Target sequence (a Streptomyces nuclear transport factor 2 family protein): MLLSGTALGFPSESKTAGVGVVPAATGAPSAPSPSPDTEGAAQTPEEQRNSAAVREAFQRWEGGGSFYDILTDDAVWTITGSSPIAGTYTSRQQFLDEAIEPLSERLSVFVKPTVRGLWVDGDTVFAQWDGHGVAKDGQPYDNTYSWILHMKDGRVTSAVAFFESSVVTDLWERVPGSN

Starting minibinder sequence: MITPKDIKAMKKMFIRMAQNGENEDAFEFVRIFIRLRRESPHDPGSDENSSFLRELLKILVKFNIIPLEEIEEILRQ

Predicted complex (target, then binder):
Amino acid sequence: MLLSGTALGFPSESKTAGVGVVPAATGAPSAPSPSPDTEGAAQTPEEQRNSAAVREAFQRWEGGGSFYDILTDDAVWTITGSSPIAGTYTSRQQFLDEAIEPLSERLSVFVKPTVRGLWVDGDTVFAQWDGHGVAKDGQPYDNTYSWILHMKDGRVTSAVAFFESSVVTDLWERVPGSN
Amino acid sequence: MITPKDIKAMKKMFIRMAQNGENEDAFEFVRIFIRLRRESPHDPGSDENSSFLRELLKILVKFNIIPLEEIEEILRQ
Repeated sequence: MLLSGTALGFPSESKTAGVGVVPAATGAPSAPSPSPDTEGAAQTPEEQRNSAAVREAFQRWEGGGSFYDILTDDAVWTITGSSPIAGTYTSRQQFLDEAIEPLSERLSVFVKPTVRGLWVDGDTVFAQWDGHGVAKDGQPYDNTYSWILHMKDGRVTSAVAFFESSVVTDLWERVPGSN
Repeated sequence: MITPKDIKAMKKMFIRMAQNGENEDAFEFVRIFIRLRRESPHDPGSDENSSFLRELLKILVKFNIIPLEEIEEILRQ
């Protein structure tokens, strides 16, 4: 009955009442701009720096650069789930070579992020973002990402990444890699 | 996977999401995490995963974003 609608999406269309989905419709294409993230507690200078560093990395990515320049050389990146790229990568270069490059070679238009929000607590940043690209078979690649990022000195030293595994598995099945 | 420190941080962030009306972002994470739990090879320590998810859902109930009875329905998915 209401179960399906109530699970997570109900009343979310902002009819209103109790759901604070506001003005996303104002055309803000990414996270509320520069808003530091949360108003409930004053952020420390460290939290402000961590949030800003991650936001700048997404902005560089949107502009055609690489988000992953923010990783330390020995960063540990864990991709959760059951996709072909799930696992733990123990350096930036391994992550680029073994996860990002295999994904990118299946795309004709690389993933472009749309940040929905960034939240911070101490040295931990949570990023919620959507990715869009086009696979080499001409079909869209669309995924939703949640990243827990651990910061030190303006860089990411480790991360846990969540996304829809089935979307990536489907991409691998439709578009073979160039092995 | 997620550590106790991550759990603590995420709970604080969920409270902030609710306070700021950023509920859809909270919902997106919950949806992904539910699917992730289902895909795990197996984890009856899903008690820990279920406990974590239950804590996040309680925050959404506290702010009247979902009704209390939805918690058990969601955990059964």

The site lay mainly on target strands, where Trp119, Phe126, Ile148 and Phe162 formed a hydrophobic surface bordered by acidic Asp121, Asp123 and Glu164. The binder's first two helices covered it. All structures and effects on binding came from computation, not experiment. Below, substitutions are always in the binder, and contact partners belong to the target.

Round 1 changed Lys5 to Gly and Arg16 to Tyr in helix 1. Lys5 had salt-bridged to target Asp123, while Arg16 touched Thr38 and hydrogen-bonded to the Val120 backbone. Predicted binding took a large step backward. No reliable pose emerged, perhaps because two positive charges were removed beside an acidic edge.

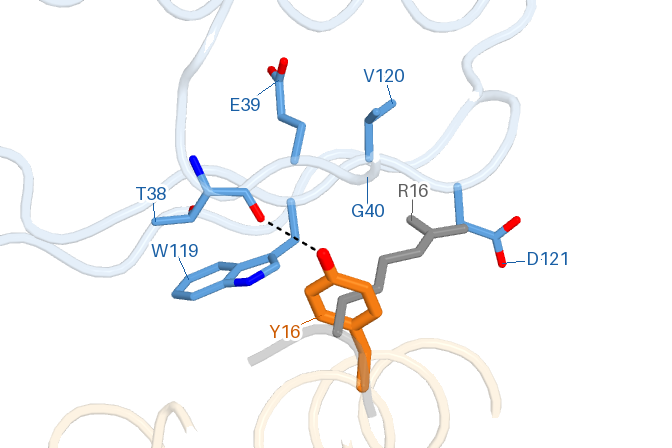
Arg16 to Tyr near target Thr38, Val120 and Asp121, with the old side chain gray, the new one orange and target residues blue. Only one of the repeated predictions is pictured each time, with dashes for its possible hydrogen bonds; the description keeps to bonds found in a majority of the models.

Round 2 changed Asp6 to Glu, Ala9 to Val and Lys12 to Arg. Asp6 had contacted target Ile148 and His150, Ala9 Asp121 and Thr124, and Lys12 Asp121. The combination greatly weakened modelled binding. Most contacts survived, but Glu6 left Ile148 and the binder shifted, suggesting little room for larger side chains here.

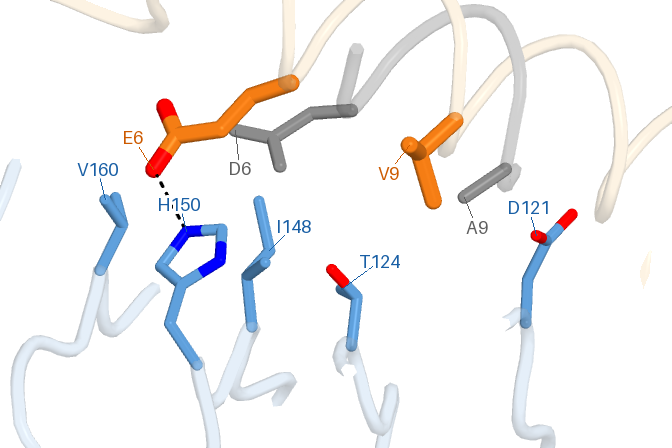
Asp6 to Glu and Ala9 to Val near target Asp121, Thr124 and His150.

Round 3 changed Lys5, the partner of target Asp123, to Ile, and Arg31, which had no stable contact, to Leu. Predicted binding was sharply down. Neither new residue engaged the target, and binder Lys12 also lost its salt bridge, so helix 1 probably lost electrostatic anchoring.

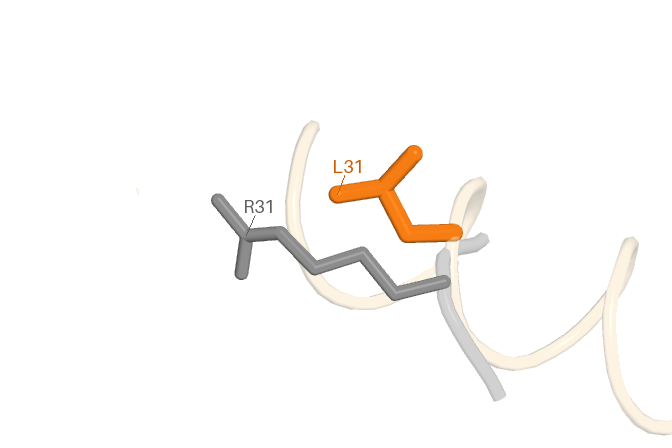
Arg31 to Leu, with the old binder overlaid on the new pose and no target residue close enough to draw.

Round 4 changed Asn20 to Ser, Arg31 to His and Ile32 to Ala. Only Ile32 had made substantial contact, against target Thr144, Phe162 and Phe163. The variant was predicted to be far looser than the running best. Ala32 sat at Phe126 and Gln128 instead, and binder Phe33 left Phe162, consistent with poorer hydrophobic packing.

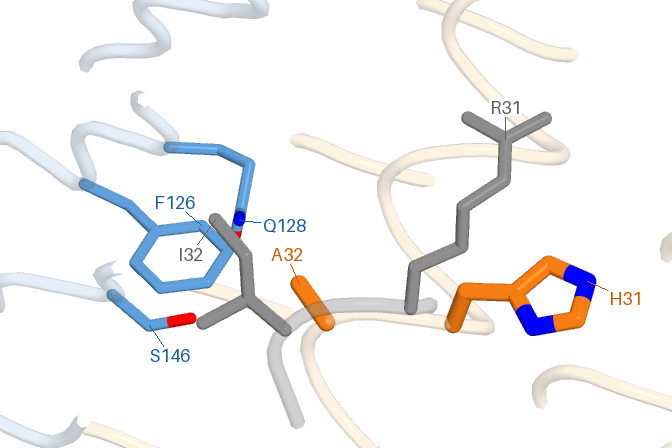
Ile32 to Ala and Arg31 to His, old binder overlaid on the new pose, with target Phe126, Gln128 and Ser146.

Round 5 changed Lys12 to Glu, Asp25 to Asn and Glu73 to His. Lys12 had paired with target Asp121, Asp25 lay against Trp119, and Glu73 had no lasting contact. The model indicated a major setback. Asn25 added a backbone hydrogen bond to Gln128, but Glu12 placed a negative charge beside Asp121, a likely source of repulsion.

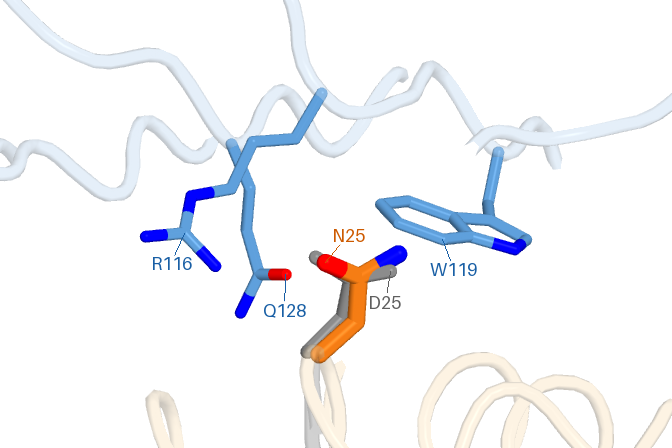
Asp25 to Asn near target Arg116, Trp119 and Gln128.

Round 6 changed Arg16 to Glu, Met17 to Phe and Asn20 to Gln. Arg16 had bonded to the target Val120 backbone, Met17 rested on Trp119 and Phe126, and Asn20 grazed target Glu39. These substitutions severely weakened predicted binding. No dependable pose remained, although charge reversal near Asp121 and crowding by the rigid ring were plausible causes.

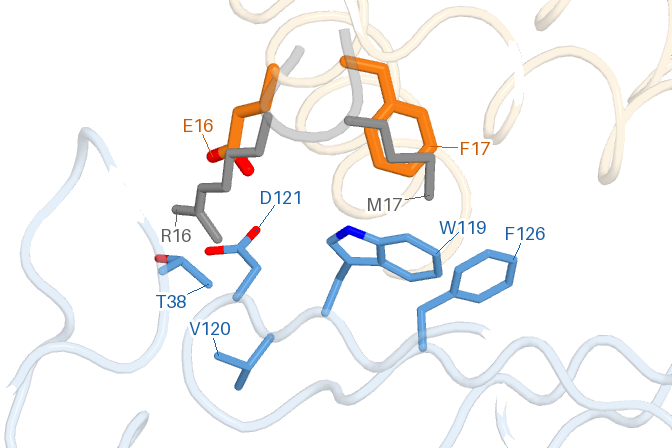
Arg16 to Glu and Met17 to Phe near target Trp119, Asp121 and Phe126.

Round 7 changed Ala9 to Gly, Phe27 to Ala and Glu73 to Gln. Ala9 had touched target Asp121 and Thr124, Phe27 touched Leu8, and Glu73 had no regular partner. Computed binding fell steeply. The binder's placement became uncertain, possibly because glycine destabilizes helices and two side chains lost packing surface.

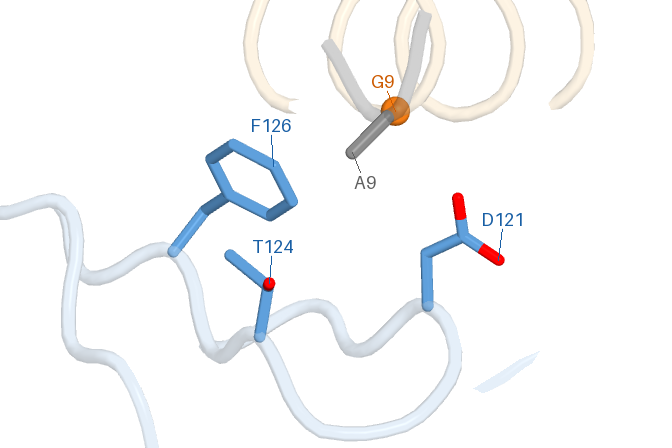
Ala9 to Gly near target Asp121, Thr124 and Phe126.

Round 8 changed Met1, which brushed target Val160, to Gln, and Ala9, against Asp121 and Thr124, to Asn. Predicted binding was much looser than in the running best. No trustworthy pose was found. Together with the Val and Gly variants, this suggested a close fit for alanine, though position 9 never changed alone.

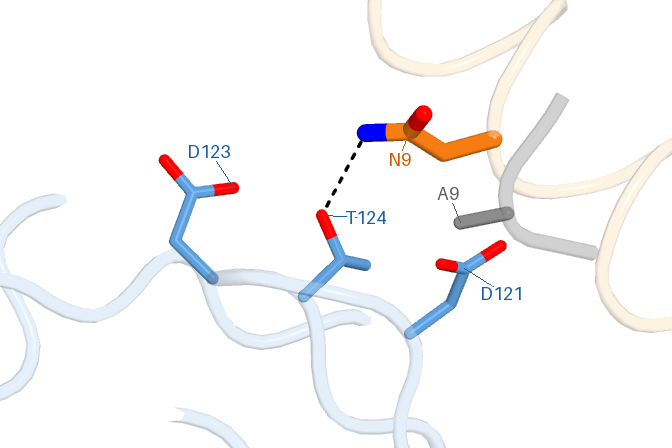
Ala9 to Asn near target Asp121, Asp123 and Thr124.

Round 9 changed Met13 to Ile and Asp25 to Ser. Met13 had spanned target Trp119, Val120, Asp121, Thr124 and Phe126, and Asp25 lay on Trp119. The pair was a predicted improvement and became the running best. Ile13 retained Trp119, Asp121 and Phe126, while Ser25 kept Trp119 and added hydrogen bonding to Gln128. Compact side chains may have seated the helices better, but neither could be credited separately.

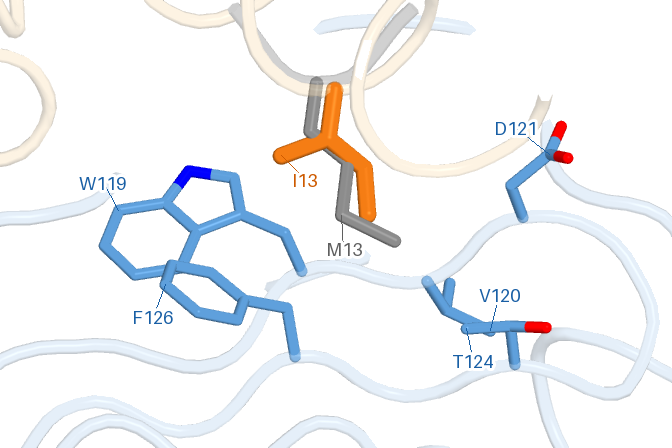
Met13 to Ile near target Trp119, Asp121 and Phe126.

Round 10 changed Phe27 to Leu, Glu28 to Ile and Glu70 to Gln. In the new running best, only Glu28 had touched the target, lightly, at Arg116 and Gln128. The substitutions improved modelled binding and were carried forward. Leu27 met Leu8, Ile28 packed against Arg116 and Gln128, and Gln70 grazed Ala7 and Leu8. Added nonpolar contact along helix 2 probably helped.

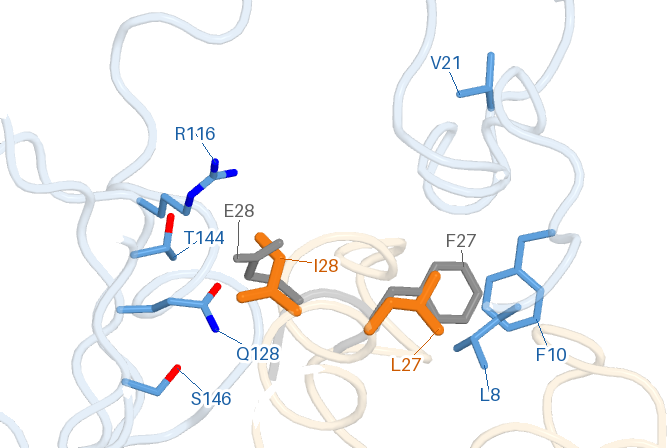
Glu28 to Ile and Phe27 to Leu near target Leu8, Arg116 and Gln128.

Round 11 changed Leu27 to Asp, Phe29 to Trp and Arg35 to Glu. Leu27 had touched target Leu8, Phe29 sat on Phe126, Ser146 and Phe162, and Arg35 salt-bridged to Glu164. Predicted binding dropped sharply. Both acidic residues disengaged. Trp29 additionally reached Ile148, but binder Met10 and Met17 lost contacts, suggesting that the larger ring displaced helix 1.

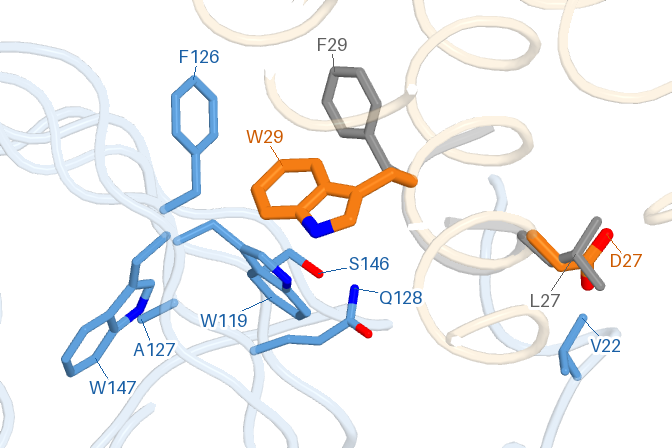
Phe29 to Trp and Leu27 to Asp, old binder overlaid on the new pose, with target Trp119, Phe126 and Ser146.

Round 12 changed Glu22 to Asp, Arg31 to Gly and Ile32 to His. Glu22 had hydrogen-bonded to target Trp119, Arg31 skimmed Ala7, and Ile32 contacted Phe162, Phe163 and Glu164. Predicted binding was about level with the running best, which was retained. Asp22 kept its bond, and His32 added hydrogen bonds to Ser146, Glu164 and the Thr144 backbone. The cost of burying polar groups, or of a helical glycine, may have offset these gains.

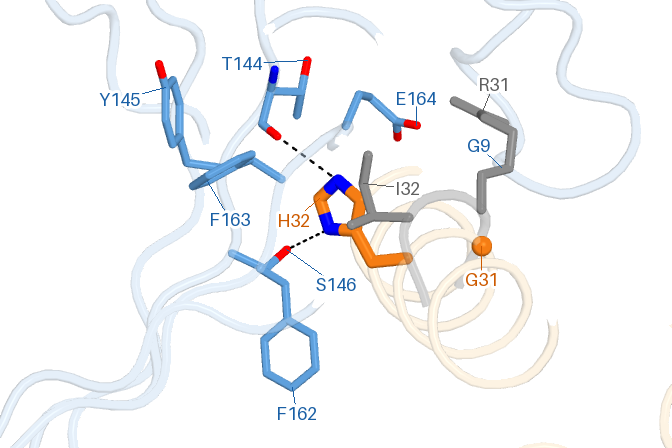
Ile32 to His and Arg31 to Gly near target Thr144, Ser146, Phe162 and Glu164.

Round 13 changed Leu27 to Phe, Phe29 to Tyr and Glu39 to Asp. The old residues had met target Leu8, the Phe126 and Phe162 surface, and Ser82, respectively. The modelled result was far poorer. Phe27 moved to target Phe10, Tyr29 made only glancing contact, and Asp39 lost the Ser82 hydrogen bond. The tyrosine hydroxyl may have fitted the hydrophobic center badly.

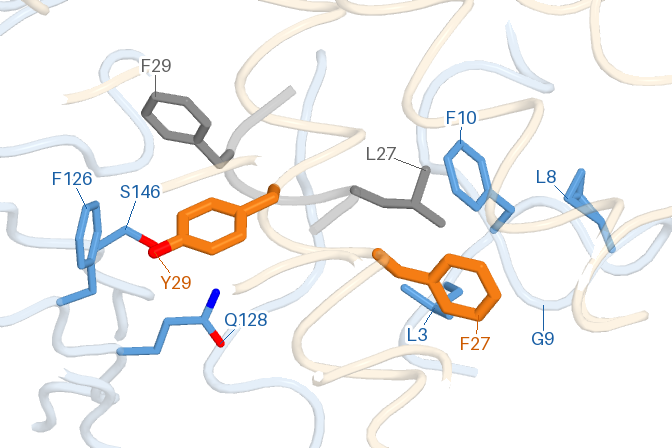
Phe29 to Tyr and Leu27 to Phe near target Leu8, Phe10 and Phe126.

Round 14 changed Lys5 to Tyr, Ser25 to Ile and Leu27 to Asn. Lys5 had paired with target Asp123, Ser25 engaged Trp119 and Gln128, and Leu27 touched Leu8. The changes greatly weakened computed binding. Tyr5 bonded to the Asp123 backbone, Ile25 lay on Arg116 and Gln128, and Asn27 disengaged. These contacts apparently could not replace the lost salt bridge, Gln128 hydrogen bonds and Leu8 packing.

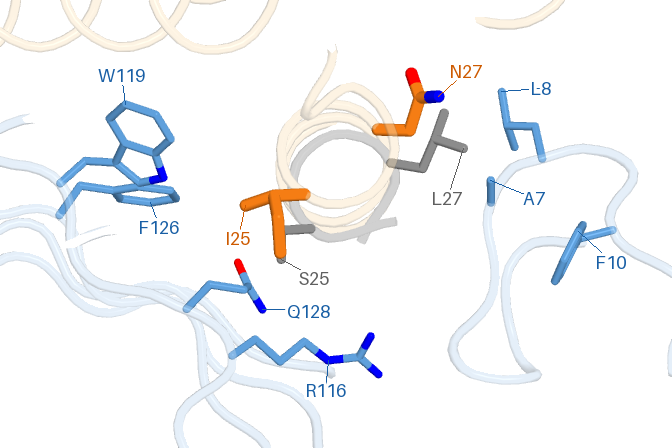
Ser25 to Ile and Leu27 to Asn near target Leu8, Arg116 and Gln128.

Round 15 changed Asp6 to Glu and Glu22 to Asp, residues that had hydrogen-bonded to target His150 and Trp119, respectively. Predicted binding was far lower. Both bonds disappeared, Glu6 lay against Ile148, and binder Phe29 left Ser146 and Phe162. Asp22 had appeared in round 12 without a net loss and Glu6 in round 2 with a large one, making Glu6 the likelier cause.

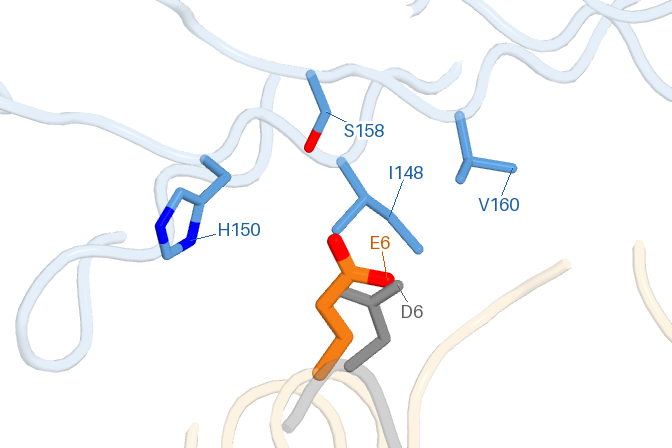
Asp6 to Glu near target Ile148, His150 and Val160.

Round 16 changed Ile32 to Trp, Arg35 to His and Glu39 to His. These had contacted target Phe162 through Glu164, Glu164, and Ser82, respectively. The variant was predicted to bind more loosely than the running best. Trp32 kept both phenylalanines, but His35 moved to target Phe10 and His39 to Glu13, probably poor exchanges for the original polar contacts.

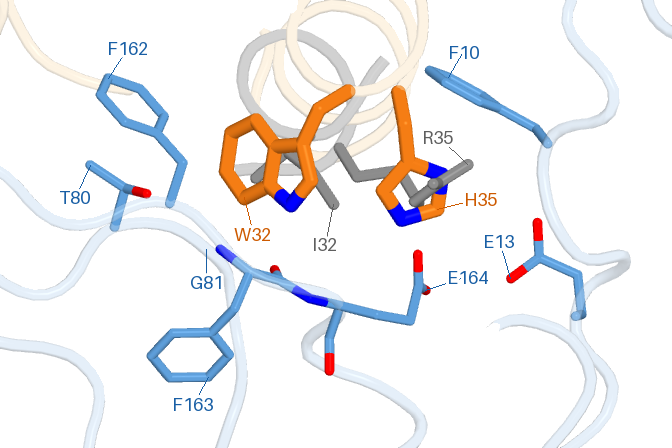
Ile32 to Trp and Arg35 to His near target Phe10, Phe162 and Glu164.

Round 17 changed Met10, against target Phe126 and Ile148, to Leu, and Ile32, against Phe162 through Glu164, to Phe. This was a step backward in predicted binding. Leu10 kept its partners and Phe32 added Thr144 and Ser146, so the contacts did not explain the decline.

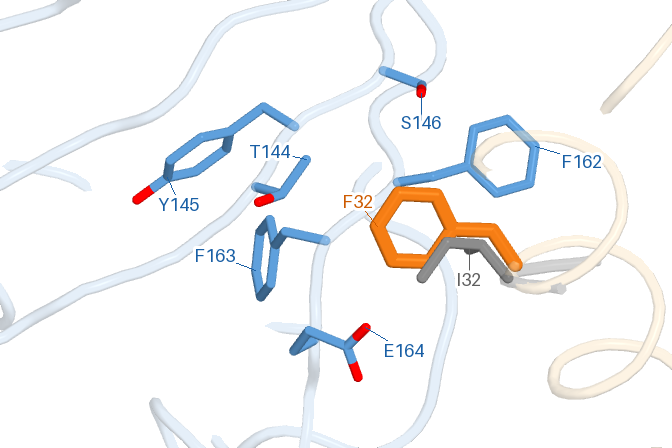
Ile32 to Phe, old binder overlaid on the new pose, with target Thr144, Ser146 and Phe162.

Round 18 changed Arg16 to Tyr, Phe29 to Ala and Arg35 to Asp. Arg16 had engaged target Val120 and Asp121, Phe29 covered Phe126, Ser146 and Phe162, and Arg35 paired with Glu164. The substitutions weakened modelled binding. Tyr16 lay against Gly40, Ala41 and Trp119, Ala29 retained only Phe126, and Asp35 disengaged. Losing two salt bridges and central packing probably accounted for this.

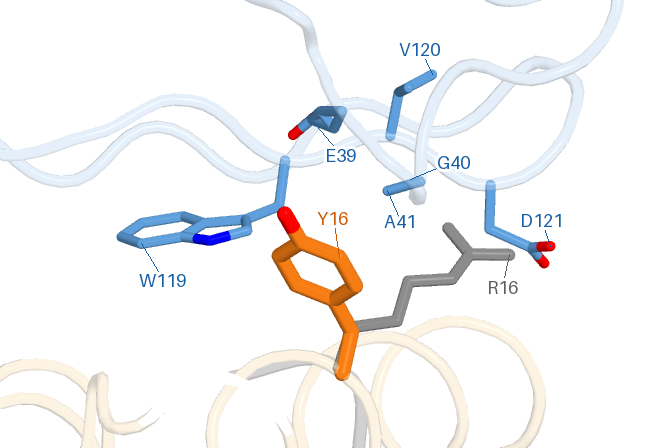
Arg16 to Tyr near target Gly40, Ala41, Trp119 and Asp121.

The best design came from round 10, carrying Ile13, Ser25, Leu27, Ile28 and Gln70. It had a confidently modelled interface and was predicted to bind far better than the start.

Final sequence: MITPKDIKAMKKIFIRMAQNGENESALIFVRIFIRLRRESPHDPGSDENSSFLRELLKILVKFNIIPLEQIEEILRQ

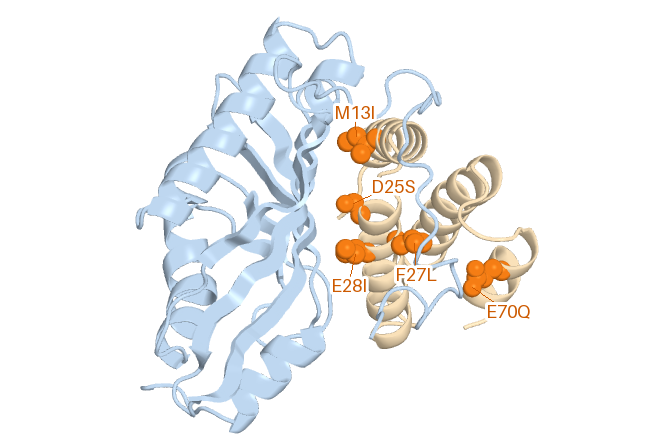
The final complex, with the target pale blue, the binder pale orange and side chains differing from the start as orange spheres.

Because substitutions always came in groups, single-position preferences remained inferences. The predictions favored a hydrophobic center of binder Met10, Ile13, Met17, Phe29 and Ile32 over target Trp119, Phe126, Ile148 and Phe162, with binder Ile2, Phe33 and Leu36 also covering Phe162. Binder Leu27 and Ile28 extended this packing toward target Leu8 and Arg116. Small residues suited positions 9 (Ala) and 25 (Ser), and a design with His32 held level.

At the rim, the predictions favored positive binder residues facing target acids: Lys5 at Asp123, Lys12 and Arg16 at Asp121, and Arg35 at Glu164. Binder Asp6, Glu22 and Glu39 supplied hydrogen bonds to target His150, Trp119 and Ser82. The predictions disfavored designs that removed or reversed those positive charges, lengthened Asp6, replaced Ala9 or Phe29, made position 27 polar, or put Phe or Trp at position 32.